# Antibody Fv substitutions against a J domain-containing protein

Target, a eukaryotic J domain-containing protein: MLRVALLAALAGRSSGDYYSDMGLRRDASASAIKSAYREAAKRDHPDKNPGDPDAAERFRRVARAYETLGDAEKRRLYDVYGE

Starting Fv, with heavy (H:) and light (L:) chains each numbered sequentially: VH: QVQLPESGPRLVKPSETLSLTCSVSGESDPNDIQIDTWIRQHPGKGLEWIGNIYRSGRTKYSPSLKTRLTISIDTSKNQFYLRLNSATAADTAVYYCARITAKYDKEKGGIVVDSVWGQGTTVTVSS VL: DIVMTQSPLSLPVTPGEPASISCRSSQSLVNIKGDTLLDWYLQKPGQSPQLLIYLASGRASGVPDRFSGSGSGTYFTLKISRVEAEDVGVYYCMQIRQVPWTFGQGTKVEIK

This is the structural model for those sequences.
Amino acid sequence: MLRVALLAALAGRSSGDYYSDMGLRRDASASAIKSAYREAAKRDHPDKNPGDPDAAERFRRVARAYETLGDAEKRRLYDVYGE
Amino acid sequence: QVQLPESGPRLVKPSETLSLTCSVSGESDPNDIQIDTWIRQHPGKGLEWIGNIYRSGRTKYSPSLKTRLTISIDTSKNQFYLRLNSATAADTAVYYCARITAKYDKEKGGIVVDSVWGQGTTVTVSS
Amino acid sequence: DIVMTQSPLSLPVTPGEPASISCRSSQSLVNIKGDTLLDWYLQKPGQSPQLLIYLASGRASGVPDRFSGSGSGTYFTLKISRVEAEDVGVYYCMQIRQVPWTFGQGTKVEIK
């Protein structure tokens, strides 16, 4: 239920962004961003879910978002020019 | 690093699909924000934004064109595409593609933005 | 939609003199972080548009320092400190604050 609803919301958005990929609001704190990444890793990391393509896809999307939002300079750039 | 010309048919019949390809030369920095955009200019008129596609494949479309519009990207070919279905005479225009890049410059302590534009291609929709 | 209104629409200039173009938006272009999401473009005769000014005041690469942008909120100005013959063309302001991105009507700058 929640998993399907989350995937549908992310997949169905015409203007989805990195915050929604991490399940966060745009005003999230840096610590909240780090926590969201850690929680996704606990749940979906390939090391903990070998051979699970759904988990791999979910984590890849969060990891990609964190690559930007977890860096203050890249985050500022994204907040101005991001999707 | 010069953007290649937009390519596609220059004459389109009404109700057919207008299809254009923008080829970008040069390497892109995956750390930069990349916004690939389509803009058109009707005869004797100003500029009209059509839509954007981002490196992620996410799109933003002009609401007036959204129901007929598809923008897509092939990052391996460094190309992005415009499809506008059900063309009418109102779609006659010069079509421009552009790549807008934004990065943070640590020495300046701020955002730096540049763009590279295609030369434009005239598309005529006529019987 | 955010409406962008430029003034003047036609600007005859004499080389060596200053020029000024204004742009007004129907809504504030300032985001929550304080950035002003307004760009200026120049379309020289027979050419594609080129970015001059981003975020109200930043100069794009290769743009001479005689071009400067200012303003915040709903009123914006592009200034050319000393006009050169190569500066002729149509100048557009554009907002990127919200979809759809919208342009002003253009200001045609020409030598009088």
């Amino acid at each position: 239920m929640l998993r399907v609803a989350l995937l549908a919301a992310l997949a169905g958005r015409s203007s989805g962004d990195y915050y929604s990929d991490m399940g966060l609001r745009r005003d999230a704190s840096a610590s909240a961003i780090k926590s969201a990444y850690r929680e996704a890793a606990k749940r979906d990391h390939p090391d903990k879910n070998p051979g699970d393509p759904d988990a791999a896809e979910r984590f890849r999307r969060v990891a990609r978002a964190y690559e930007t939002l977890g860096d203050a300079e890249k985050r500022r750039l994204y907040d101005v020019y991001g999707e | 690093q010069v953007q290649l010309p937009e390519s596609g048919p220059r004459l389109v019949k009404p109700s057919e699909t207008l299809s254009l390809t923008c080829s970008v030369s040069g390497e892109s920095d995956p750390n930069d924000i990349q916004i690939d955009t389509w803009i058109r200019q009707h005869p004797g008129k100003g500029l009209e934004w059509i839509g954007n596609i981002y490196r992620s494949g996410r799109t933003k479309y002009s609401p007036s064109l959204k129901t007929r519009l598809t923008i897509s990207i092939d990052t391996s070919k460094n190309q992005f595409y415009l499809r506008l279905n059900s063309a009418t005479a109102a779609d006659t225009a010069v079509y421009y593609c552009a790549r807008i890049t934004a990065k943070y410059d640590k020495e300046k302590g701020g955002i730096v933005v540049d763009s590279v534009w295609g030369q434009g291609t005239t598309v005529t929709v006529s019987s | 939609d955010i409406v962008m209104t430029q003034s003047p629409l036609s600007l005859p200039v004499t080389p060596g003199e200053p020029a000024s173009i204004s742009c007004r938006s129907s809504q504030s272009l300032v985001n929550i972080k304080g950035d002003t999401l307004l760009d200026w473009y120049l379309q020289k005769p027979g050419q594609s548009p080129q970015l001059l000014i981003y975020l109200a005041s930043g100069r794009a690469s290769g743009v001479p320092d005689r071009f400067s942008g200012s303003g915040s909120g709903t009123y914006f100005t592009l200034k050319i400190s000393r006009v050169e013959a190569e500066d002729v063309g149509v100048y557009y302001c554009m907002q990127i604050r919200q979809v759809p991105w919208t342009f002003g009507q253009g200001t045609k700058v020409e030598i009088k």

All structures and binding outcomes described here are computed predictions, not measurements.

1. Following L:L55N in CDR-L2, the target is predicted to be bound less well than by the starting design. L:Leu55 rests against target Val80 and Tyr81, and a small polar asparagine probably suits this hydrophobic pair poorly. The mutant cannot be placed reliably on the target, so its contacts are unknown. The starting design stays.

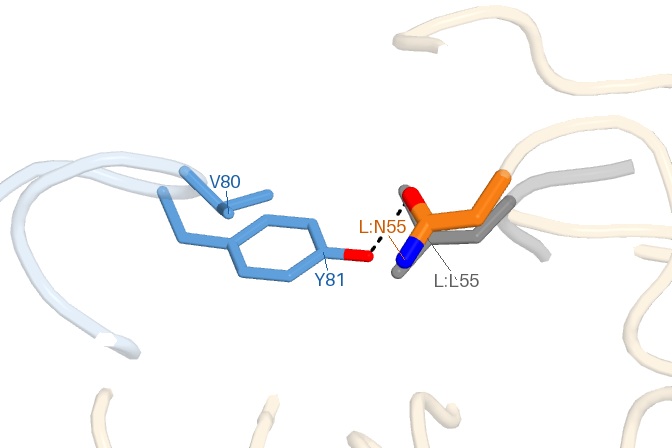
L:L55N beside target Val80 and Tyr81, with the old side chain in gray, the new one in orange and target residues in blue. Each close-up shows one of several predicted models, with close polar atoms joined by dashes; some don't hold up in repeat predictions, and the text doesn't count them.

2. As a result of L:D39Y in CDR-L1 and L:Y54W in the framework, predicted affinity decreases. Both original residues only graze target Tyr81. Larger rings may crowd it, but there is no dependable model of this complex, and neither substitution can be blamed alone. Both are dropped.

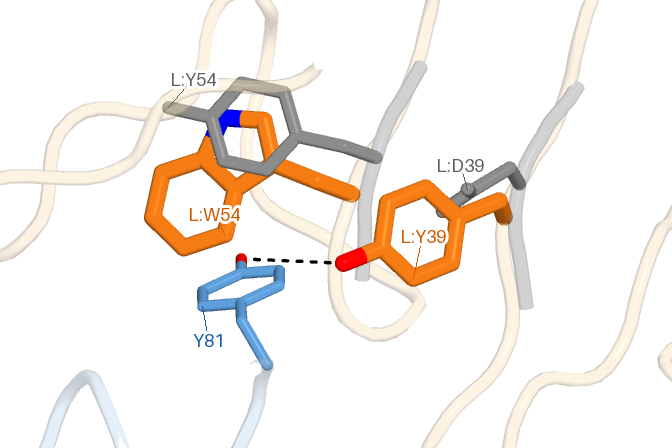
L:D39Y and L:Y54W near target Tyr81.

3. The modelled grip of the H:I33R mutant on the target tightens. In CDR-H1, H:Ile33 lies against target Leu77, Tyr78 and Tyr81. Arginine keeps Leu77 and Tyr81, reaches Glu83 and forms a hydrogen bond to Thr68. Its long, flexible chain may help by reaching further while still covering hydrophobic surface. Elsewhere, H:Ile111 meets target Arg76 and L:Ile96 leaves Tyr81. This becomes the best design so far.

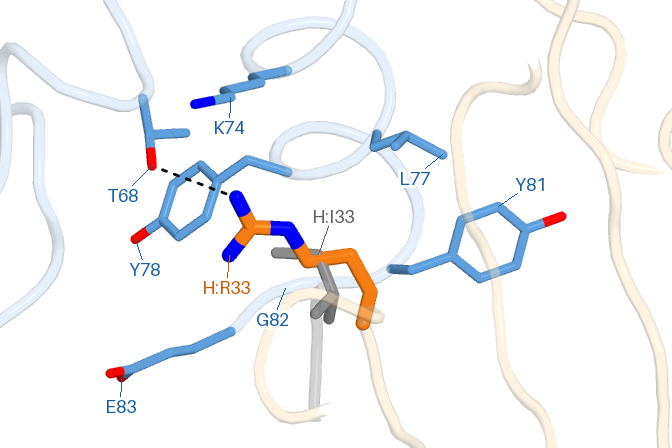
H:I33R among target Thr68, Leu77, Tyr78, Tyr81 and Glu83.

4. Assessed with L:L55W, the binder is predicted to outperform the best design so far. L:Leu55 by now only brushes target Val80 and Tyr81. Tryptophan presses on both, extends to Leu77 and hydrogen-bonds to Tyr81. H:Tyr54 also engages Tyr81, while H:Arg33 trades its Thr68 bond for one to the Glu83 backbone. Taken with L:L55N, this suggests that the site rewards a large, mostly nonpolar side chain. The substitution is kept.

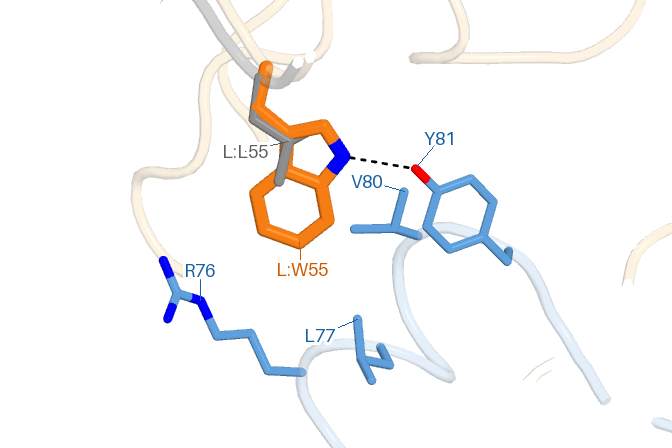
L:L55W beside target Arg76, Leu77, Val80 and Tyr81.

5. If H:I100L is introduced into CDR-H3, binding is expected to stay about the same. Both isomers make only marginal contact with target Tyr81, so moving the branch point seems to matter little. H:Ile100 remains.

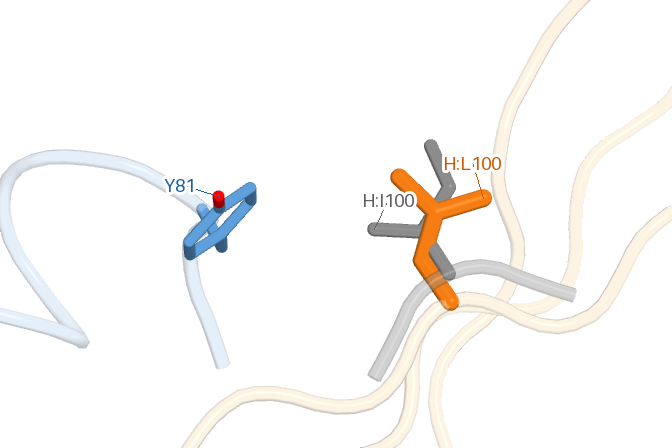
H:I100L near target Tyr81.

6. With H:Y54F in CDR-H2, the binder is predicted to hold the target about as tightly. Removing the hydroxyl costs a hydrogen bond to the backbone of target Tyr81, but the ring still touches Tyr81 and Glu83 and adds Gly82. That bond appears dispensable. The substitution is not carried forward.

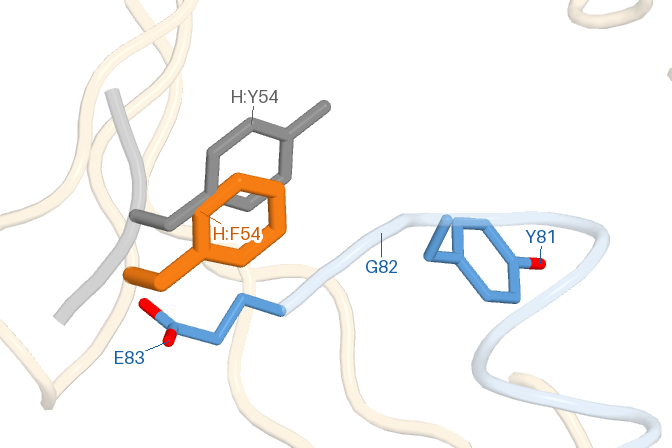
H:Y54F beside target Tyr81, Gly82 and Glu83.

7. Following H:I35V in CDR-H1 and L:L37V in CDR-L1, the target is predicted to be bound about as well as by the best design so far. H:Val35 still meets target Tyr81 and L:Val37 still meets Val80, so smaller aliphatic groups seem sufficient, despite some reshuffling of hydrogen bonds at H:Arg33 and H:Tyr54. Neither is adopted.

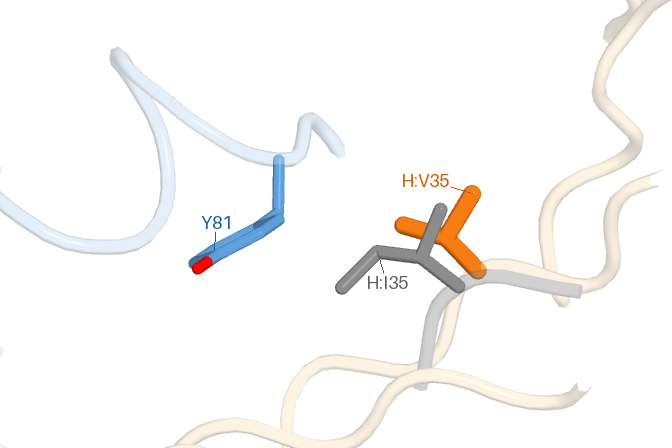
H:I35V next to target Tyr81.

8. As a result of L:I32P in CDR-L1, computed affinity holds. Isoleucine touches Asp27 in a target loop, whereas proline has no lasting contact. This pairing of a nonpolar side chain with an acidic one probably contributes little. L:Ile32 stays.

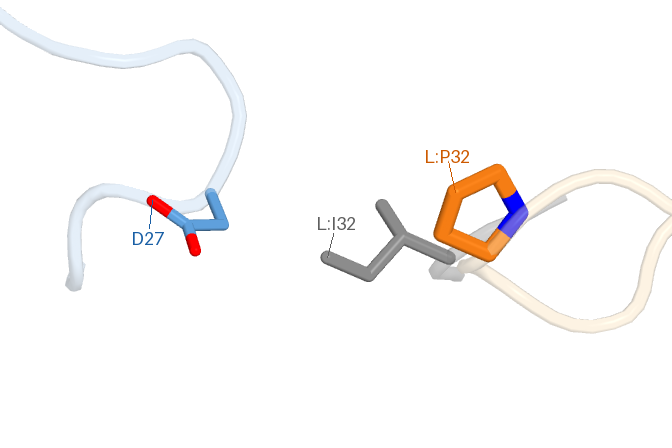
L:I32P near target Asp27.

9. The predicted grip of the H:R33M mutant neither tightens nor loosens. Arginine at this stage lies on target Tyr78 and Tyr81 and hydrogen-bonds to the backbone of Gly82 and Glu83. Methionine contacts Leu77, Tyr81 and Glu83 without those bonds, which suggests that length and flexibility count for more here than charge. H:Arg33 is retained.

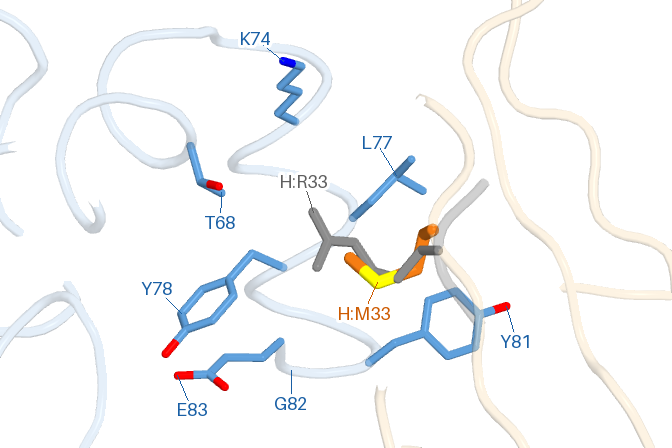
H:R33M among target Leu77, Tyr78, Tyr81, Gly82 and Glu83.

10. Assessed with H:Y54N, the binder is expected to perform like the best design so far. The tyrosine's packing against target Tyr81 and Glu83 and its bond to the Tyr81 backbone give way to a hydrogen bond with the Glu83 backbone. Since tyrosine, phenylalanine and asparagine all serve, the position looks tolerant. H:Tyr54 stays.

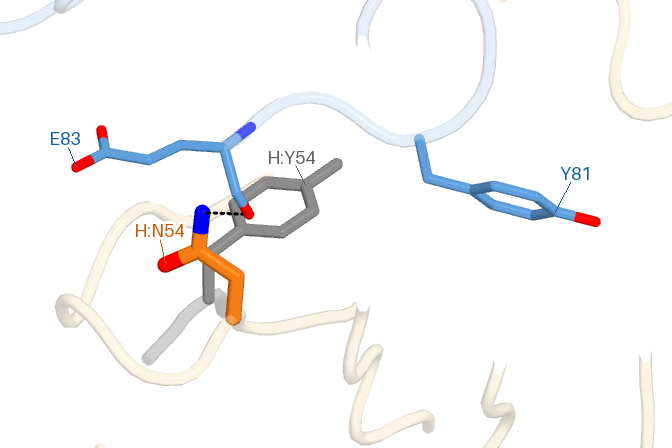
H:Y54N beside target Tyr81 and Glu83.

11. If H:Y104L in CDR-H3 and L:K33D in CDR-L1 are introduced together, binding is predicted to improve. H:Tyr104 touches only target Glu73, while leucine also lies along Lys74 and Leu77. L:Lys33 sits near the similarly charged target Arg75, whereas aspartate settles against Arg76, though close to the acidic Asp79. H:Ile100 and H:Ile111 gain packing, and H:Arg33 regains its Thr68 bond as heavy-chain hydrogen bonds to Tyr81 and Glu83 lapse. Broader helix coverage, a better charge match or both could be responsible. The pair is carried forward.

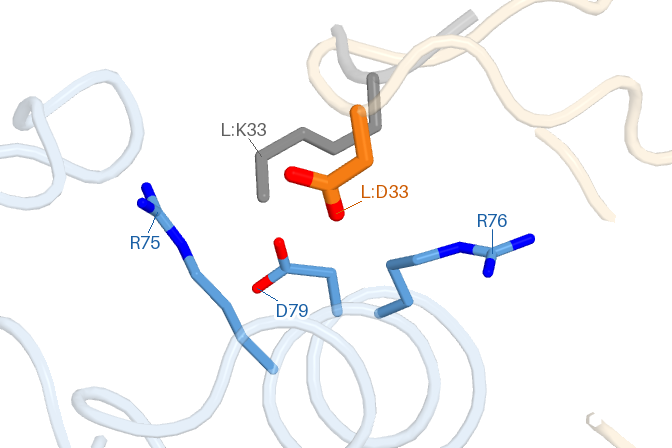
L:K33D near target Arg75, Arg76 and Asp79.

12. With H:I35R, the binder is predicted to hold the target less tightly. Arginine keeps the isoleucine's contact with target Tyr81 and adds a hydrogen bond to the Val80 backbone, and its CDR-H1 neighbours gain contacts too. However, L:Ile96 loses Tyr81 and H:Ile111 loses Arg76. The cost of a bulky charged group in the nonpolar surroundings of Tyr81 may outweigh the new bonds. H:Ile35 is retained.

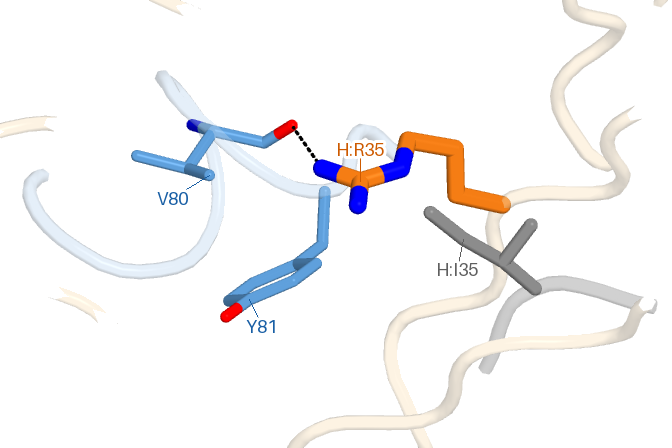
H:I35R beside target Val80 and Tyr81.

13. Following H:R58N in CDR-H2, the target is expected to be bound about as well as before. Arginine sits near the positive target Arg26. Asparagine removes that pairing and hydrogen-bonds to the backbone of Gly16. Both changes look helpful, so the contacts do not explain the lack of gain. The substitution is set aside.

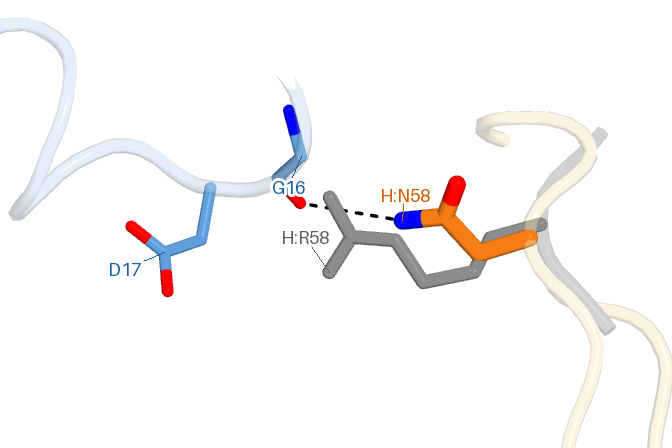
H:R58N near target Gly16 and Asp17.

14. As a result of L:D35E in CDR-L1, predicted affinity decreases sharply. Both acids form a salt bridge with target Arg76, but with glutamate, L:Asp33 and L:Trp55 lose their contact with that arginine, and H:Ile100 leaves Tyr81. The extra methylene may push Arg76 out of position, although the contacts only partly account for so large a drop. L:Asp35 stays.

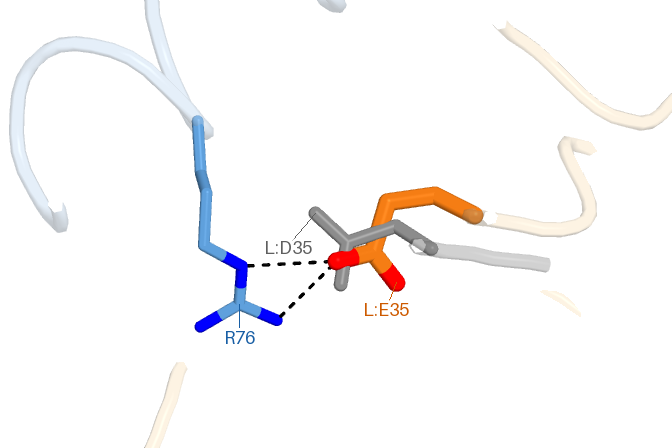
L:D35E next to target Arg76.

15. The modelled grip of the mutant carrying L:D33E and, in CDR-L3, L:I96F loosens greatly. L:Glu33 keeps target Arg76 but now presses against Asp79, which shares its charge. L:Phe96 adds Val80 to the isoleucine's Tyr81 contact, while H:Ile100 loses Tyr81 and H:Ile111 loses Arg76. Repulsion and crowding are both plausible, and this mutant cannot separate them. Neither substitution is kept.

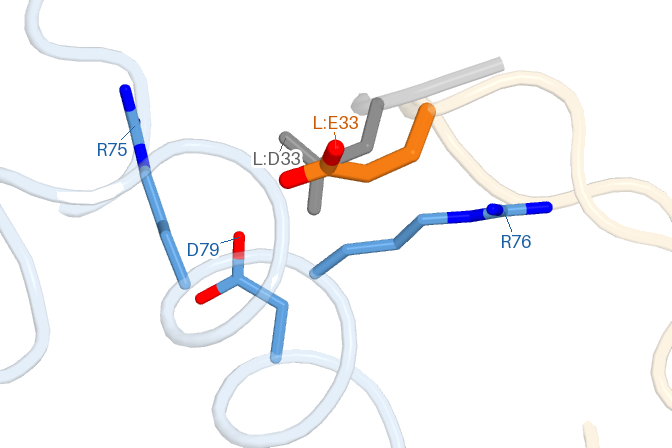
L:D33E near target Arg75, Arg76 and Asp79.

16. Assessed with H:L104V, the binder is predicted to match the best design so far. Valine keeps target Glu73 but falls short of Lys74 and Leu77, while L:Trp55 picks up Leu77 and H:Arg33 picks up Tyr78. The leucine's extra contacts therefore seem either minor or replaceable. H:Leu104 remains.

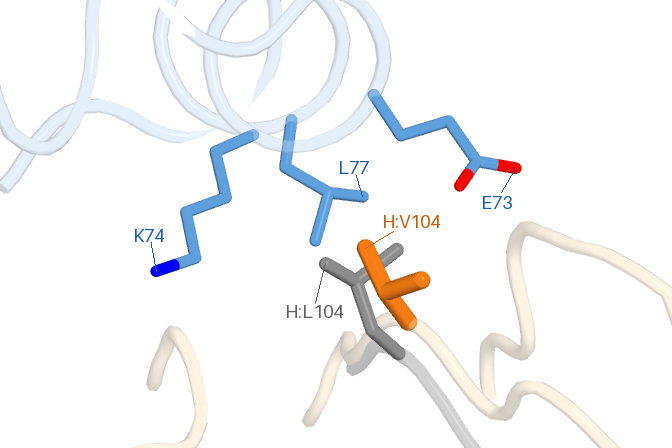
H:L104V beside target Glu73, Lys74 and Leu77.

The best design overall is mutant 11, which carries H:I33R, H:Y104L, L:K33D and L:L55W. It is predicted to bind far better than the starting design, and its interface is modelled with moderate confidence.

Final Fv: VH: QVQLPESGPRLVKPSETLSLTCSVSGESDPNDRQIDTWIRQHPGKGLEWIGNIYRSGRTKYSPSLKTRLTISIDTSKNQFYLRLNSATAADTAVYYCARITAKLDKEKGGIVVDSVWGQGTTVTVSS VL: DIVMTQSPLSLPVTPGEPASISCRSSQSLVNIDGDTLLDWYLQKPGQSPQLLIYWASGRASGVPDRFSGSGSGTYFTLKISRVEAEDVGVYYCMQIRQVPWTFGQGTKVEIK

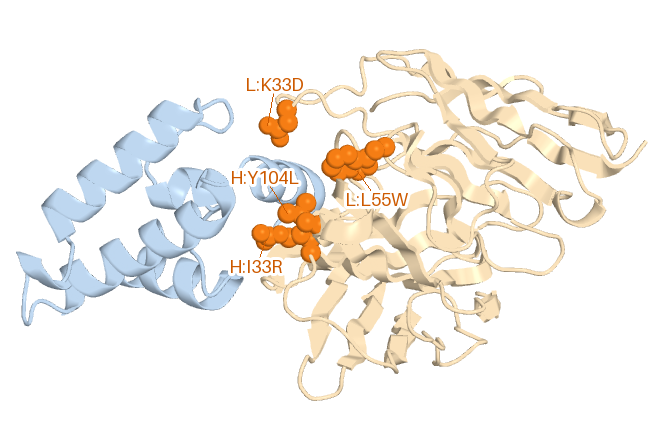
The final complex, with the target in pale blue, the binder in pale orange and the side chains that differ from the start as orange spheres.

The predictions favor a binder that covers the target's helical stretch from Glu73 to Tyr81, especially Arg76, Leu77, Val80 and Tyr81. A large aromatic at L:55 suits Val80 and Tyr81, with aliphatic residues at H:35, H:100, H:102, H:113 and L:96 surrounding Tyr81. H:33 does best with a long, flexible side chain, either arginine or methionine. Target Arg76 is best paired with the short aspartate at L:35. Aspartate at L:33 is favored in combination with leucine or valine at H:104, while H:54, H:58 and L:32 tolerate the substitutions tried.

The predictions argue against a small polar residue at L:55, arginine at H:35 and, above all, glutamate at L:35 or L:D33E combined with L:I96F. Enlarging L:39 and L:54 together is also disfavored. Extra contacts at one position are a poor guide when they cost the neighbouring packing around target Arg76 and Tyr81.